Interviewer: How can a nanobody grip a site that mixes positively charged helices, exposed strands and a glycine-rich loop? That is the problem posed by ferrous iron transport protein A from Listeria.

The target sequence: MSKQLNQAVIGEYVTITSLHITNPKLEKRLLSLGCKEGCEICIKQKGLFGGPCTFETKGQYISIRNCDACDIMVEVR

The starting nanobody: DVQLVESGGGLVQPGGSLRLSCAYSGSISSIYAMDWYRQAPGKERELVAGIFRNVIINADSTNYADSVKGRFTISRDSAKNTVYLQMNSLKPEDTAVYYCNADIYYGPSEEDYWGQGTQVTVSS

Predicted starting complex, target first:
């Protein structure tokens, strides 16, 4: 059951199934953090009114734009 | 409108240290994240370190590329409107132009701003 990262429930561990990143900055961030398809992530906070989201991956917190989270497809493990 | 000015780059021997600074000004209340990136000759720009205000813990959270963990430290001094990158145990592969970047959120829109870059050269 695949969905966009921004649709995941807070606290839910999900696995990245596909990345179609249109924002080159986000792409570079994920690559530098070693986070690709198969990477586990957990959304910790969703921003109000489409604001930035916070998630945890590989032991680090990271903030991304809500519109960028749509580019990351995930599934519940 | 945000302006970013990097400084602190230079030539250093392997094993040495440098501290980069990024002074930010303008519409700074909308900045939600600041990062350091670098670009070596012939390579793509890559994230080095990021810092953002994490409301979950009511403190700044930091993140680092695997290649610099344990050697580099990003920090912020809000009173001086400056973000720092302390670089220790420098290696020749750290040679690059280092760029400061700020992510801005204005309610329904987001923008990002880049500095001009500062050169770091690690060479014997």

Designer: It has to satisfy charges, nonpolar surfaces and backbone groups together. All structures and outcomes here are computed predictions, untested by experiment. Numbering runs sequentially along each chain, without an antibody scheme. Replacements are always in the binder, and each mutant is compared with the baseline, the best design so far.

Interviewer: Take A33L with F52L. A33 in CDR1 has no steady contact, while F52 in CDR2 lies against target T54, Y61, I62 and S63. Does the pair weaken the interaction?

Designer: Yes, it is predicted to, and no reliable binding arrangement emerges. Leucine may cover those strands less well than a flat ring, but the replacements cannot be judged separately.

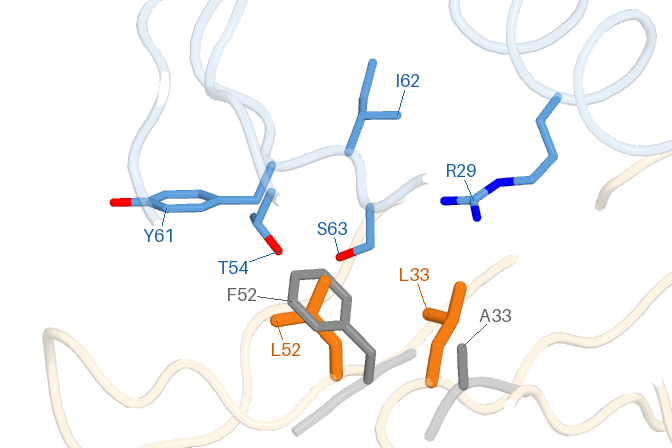
F52L and A33L near target R29, T54 and Y61 to S63, with old side chains gray, new ones orange and target residues blue. Here and below, any dashes link polar atoms that lie close in one sampled model; some don't hold up in repeat predictions, and the text doesn't count them.

Interviewer: Next come N54I and D112E. N54 in CDR2 grazes target T54 and Y61, and D112 in CDR3 grazes target K25. True or false: this mutant binds less tightly.

Designer: True, far less tightly in the prediction, with its placement uncertain. Such faint original contacts don't explain the loss.

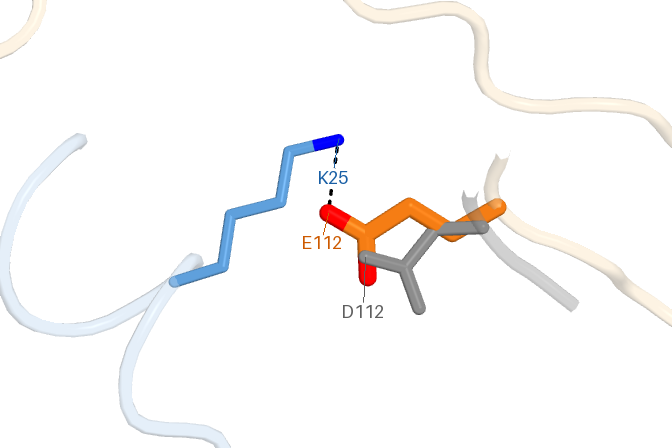
D112E beside target K25.

Interviewer: I56 in CDR2 rests against target K44, Q45 and T54. Is I56Q worth synthesizing for tighter binding?

Designer: No, predicted binding is much worse, and the complex is poorly defined. Those polar target residues also have nonpolar carbons, which probably suit isoleucine better than an amide.

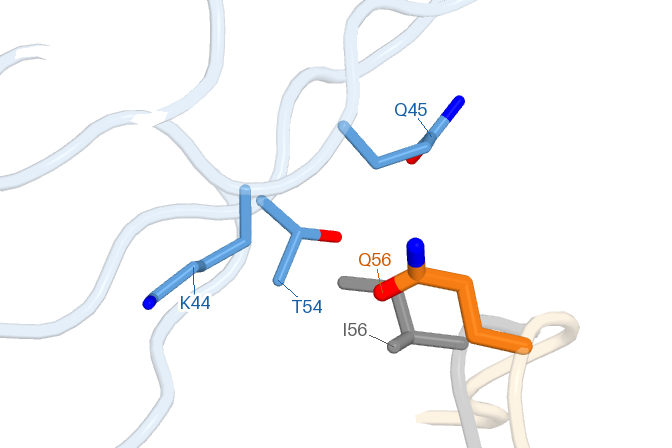
I56Q, overlaid on the baseline pose, with target K44, Q45 and T54.

Interviewer: D103 in CDR3 forms salt bridges with target K25 and R29. Does D103E weaken the interaction?

Designer: Yes, the modelled interaction weakens greatly, with no dependable docking. The charge is unchanged, so the extra carbon may carry it out of position.

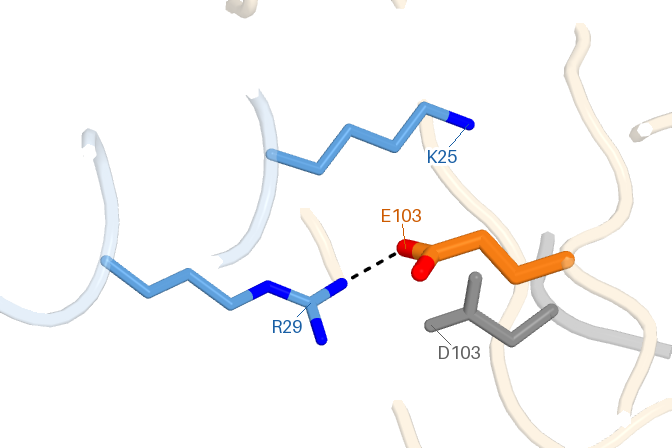
D103E with target K25 and R29.

Interviewer: D103G removes that bridging side chain altogether. True or false: it binds less tightly than the baseline.

Designer: True, as computed, and again the placement is unresolved, though the drop is smaller than with glutamate. Together they suggest that both aspartate's charge and its short reach matter.

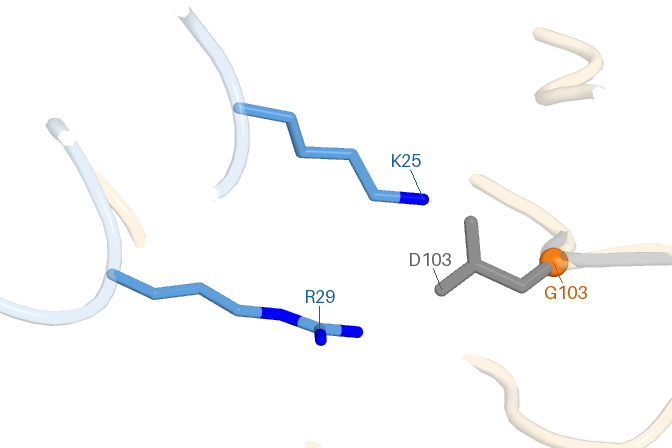
D103G, overlaid on the baseline pose, with target K25 and R29.

Interviewer: D35 in CDR1 forms a salt bridge with target R29, and N54 skims the target strands. Is D35Y with N54Y worth making?

Designer: No, it is expected to bind far worse, and no trustworthy complex appears. Losing the charge pair or adding bulky rings could be responsible.

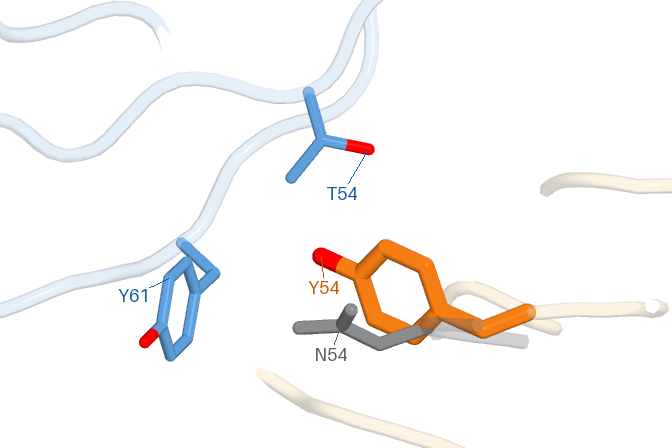
N54Y, overlaid on the baseline pose, with target T54 and Y61.

Interviewer: Y32 in CDR1 touches target P52 and R65. Y105 in CDR3 meets target G51 and P52 and hydrogen-bonds to the target's F49 backbone. Do Y32N and Y105E together weaken the interaction?

Designer: Yes, severely in the prediction, leaving the orientation in doubt. Rings plausibly suit this loop because glycine and proline let them lie close, but neither replacement is tested alone.

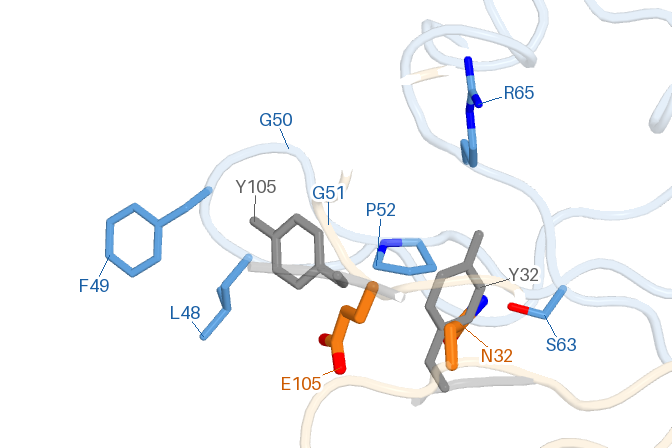
Y105E and Y32N, overlaid on the baseline pose, with target L48 to P52, S63 and R65.

Interviewer: D35T shortens the reach of the polar group that pairs with target R29 and removes its charge. True or false: it binds less tightly.

Designer: True, predicted binding falls. The nanobody docks differently, with T35 against target S32 and no salt bridge. That charge pair may help set the orientation.

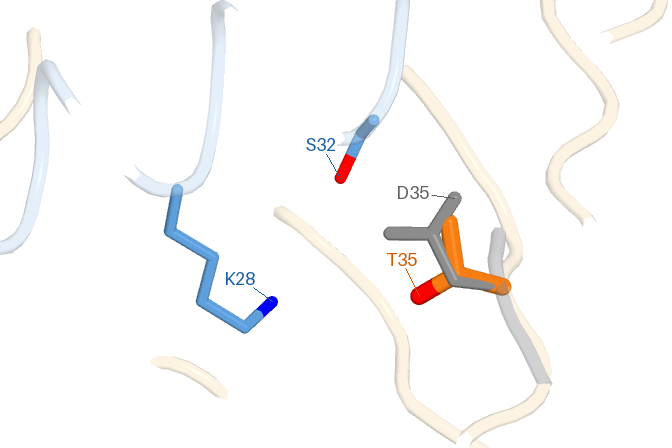
D35T with target K28 and S32, the old binder overlaid on the new pose.

Interviewer: E110 in CDR3 forms a salt bridge with target R65. Is E110Q worth synthesizing alongside N54V, at that lightly touching CDR2 position?

Designer: No, computed binding is much poorer, with no convincing arrangement. Glutamine gives up the charge, but the valine could also contribute.

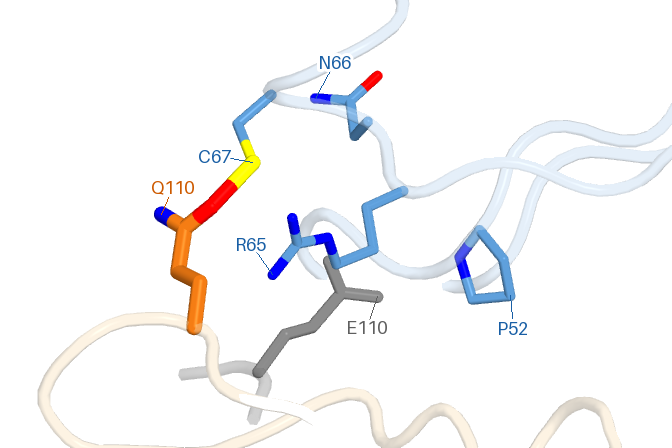
E110Q with target P52, R65, N66 and C67.

Interviewer: Consider A33Y with P108R in CDR3. Neither original residue touches the target steadily. Does this weaken the interaction?

Designer: No, the predicted interaction tightens, and this mutant becomes the baseline. Y33 lies against target R29 and S63, while R108 only brushes target R65. Framework contacts shift too, with Y37 and L47 reaching target K28. The ring may fill spare room, or removing proline may let CDR3 adjust, so the credit stays with the pair.

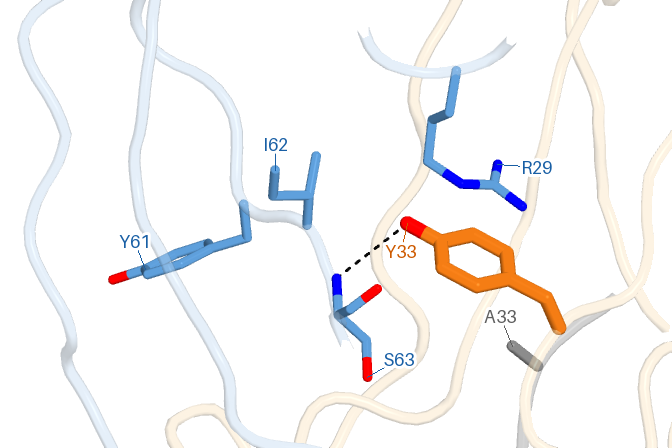
A33Y with target R29, Y61, I62 and S63.

Interviewer: On that baseline, D35E lengthens the acid paired with target R29. True or false: it binds less tightly.

Designer: True, in the prediction, although E35 keeps the salt bridge. Binder D103 gains contacts, but framework Y37 loses target K25 and N63 loses a hydrogen bond to target R29. The longer side chain seems to disturb its neighbors' fit.

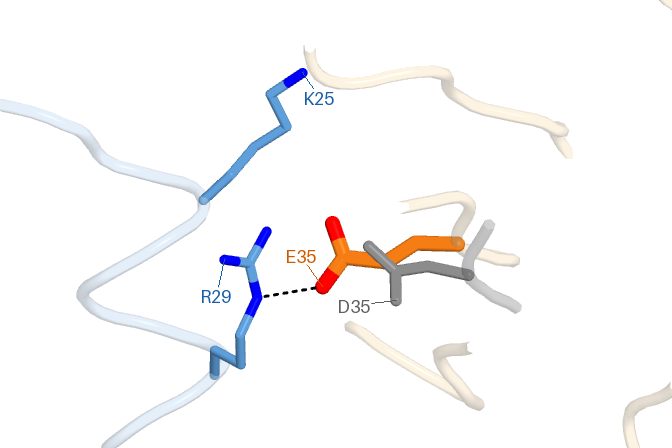
D35E with target K25 and R29.

Interviewer: Y33 now touches target R29 and S63, and I56 still meets target K44, Q45 and T54. Is Y33R with I56V worth making?

Designer: No, expected binding drops sharply, and the docking is unreliable. Arginine could repel target R29, and valine offers less nonpolar surface. Either might account for it.

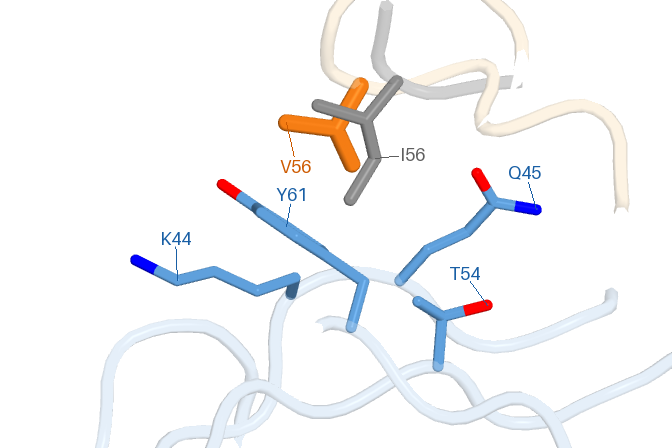
I56V with target K44, Q45, T54 and Y61.

Interviewer: F52D replaces the ring covering target T54, Y61, I62 and S63. Does it weaken the interaction?

Designer: Yes, the modelled loss is large. D52 hydrogen-bonds to target S63, but the broad packing disappears, as do framework hydrogen bonds to target K28 and R29. A small charged group apparently cannot stand in for that nonpolar cover.

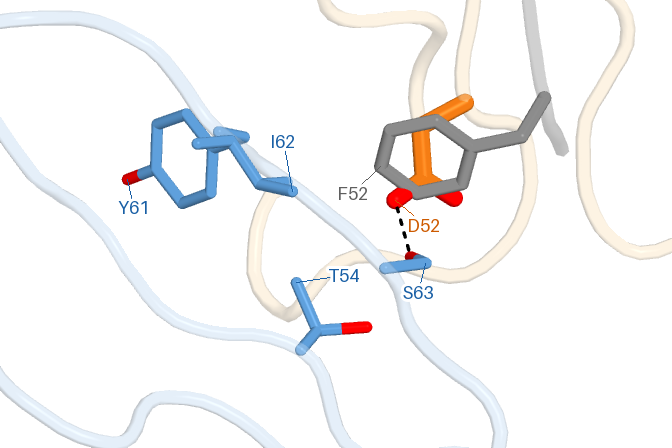
F52D with target T54, Y61, I62 and S63.

Interviewer: Y33H puts a smaller ring where tyrosine meets target R29 and S63. True or false: it binds less tightly.

Designer: False; predicted binding is roughly equal, and the baseline stays. H33 keeps the R29 contact and loses S63, while binder I56 and I57 gain target Y61 and some framework contacts lapse. Tyrosine's full reach seems dispensable.

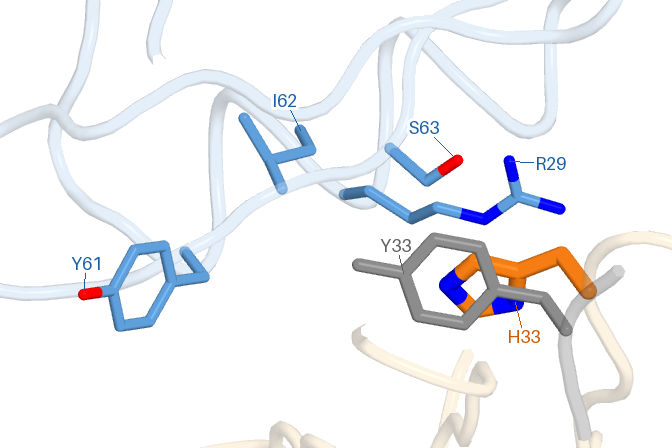
Y33H with target R29, Y61, I62 and S63.

Interviewer: F52W enlarges the ring on the target strands, and S109D adds an acid where CDR3 grazes target R65. Is the pair worth synthesizing?

Designer: No, it is predicted to bind far worse, without a credible placement. Tryptophan may be too bulky, though the aspartate's effect is unknown.

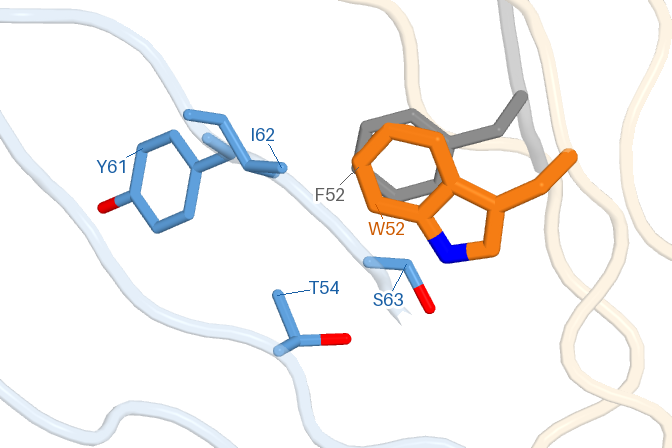
F52W with target T54, Y61, I62 and S63.

Interviewer: E110 rests against target R65 and forms a salt bridge with it, but also sits near the like charge of target D68. Does E110Y weaken the interaction?

Designer: No, the computed interaction tightens, giving a new baseline. Y110 hydrogen-bonds to the backbone of target G50, G51 and N66 and nestles against target G51, P52, R65 and C67. Binder Y105 and R108 gain target G50 and F49 respectively, though some framework contacts go. This broader fit, perhaps helped by relief from repulsion, appears to outweigh the salt bridge.

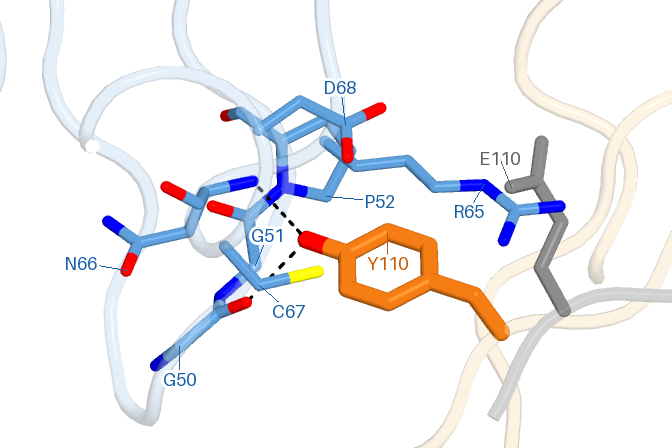
E110Y with target G50 to P52 and R65 to D68.

Interviewer: Now take N54V alone, where asparagine skims target T54 and Y61. True or false: it binds less tightly than this baseline.

Designer: True, as modelled. V54 gains firmer contact with target Y61, but binder I56 loses target T54, and hydrogen bonds from Y33 and N63 disappear, despite gains at S61 and D103. Asparagine may support CDR2's shape, which would fit the earlier losses in mutants replacing it.

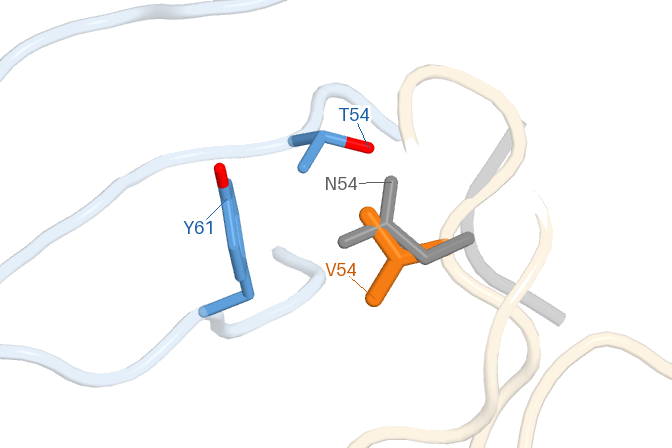
N54V with target T54 and Y61.

Interviewer: In this baseline, Y33 touches target R29 and S63 and hydrogen-bonds to R29. Is Y33A worth making for tighter binding?

Designer: Probably not; predicted binding looks unchanged, so the baseline stays. A33 makes no steady contact, but framework L47, N63 and Y64 pick up contacts with target S32 and Q60, perhaps compensating. The tyrosine is dispensable here, which cautions against crediting it for the earlier gain.

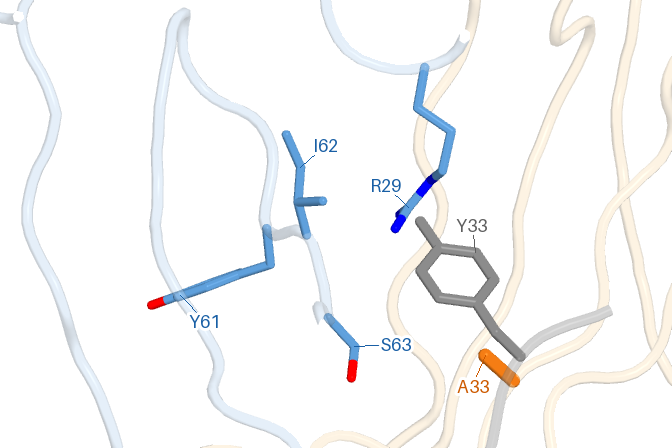
Y33A with target R29, Y61, I62 and S63.

Interviewer: Which design comes out best overall?

Designer: The one carrying A33Y, P108R and E110Y. It is predicted to bind far better than the start, with a confidently modelled interface.

Its sequence: DVQLVESGGGLVQPGGSLRLSCAYSGSISSIYYMDWYRQAPGKERELVAGIFRNVIINADSTNYADSVKGRFTISRDSAKNTVYLQMNSLKPEDTAVYYCNADIYYGRSYEDYWGQGTQVTVSS

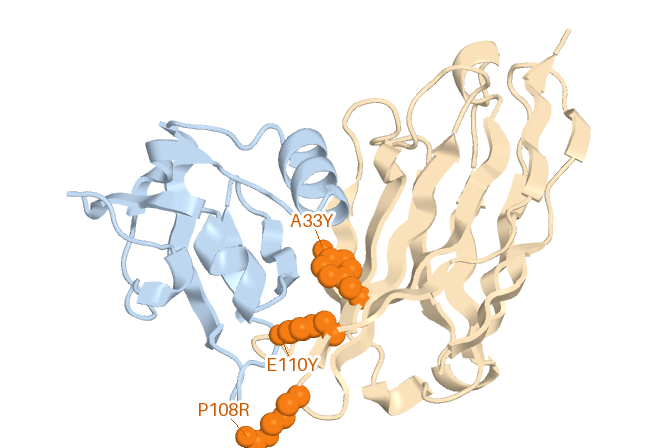
The whole final complex, with the target pale blue, the binder pale orange and side chains that differ from the start as orange spheres.

Interviewer: What does this target want from a binder?

Designer: The predictions favor short acids facing its positive charges: binder D35 against target R29, and D103 against target K25 and, in the final design, R65. Across the target strands they favor nonpolar cover from binder F52 and I56, with asparagine kept at 54.

Around the target's G50 to P52 loop, they favor tyrosine at binder 110, offering both a flat surface and hydrogen bonds to backbone. Binder Y32 and Y105 also meet that loop, though they are only tested together. Position 33 accepts tyrosine, histidine or alanine in the backgrounds tried, and R108's own contribution is unresolved.

The predictions argue against lengthening or neutralizing the acids at 35 and 103, putting aspartate at 52 or glutamine at 56, and adding a nonpolar side chain at 54 merely because it sits near the target.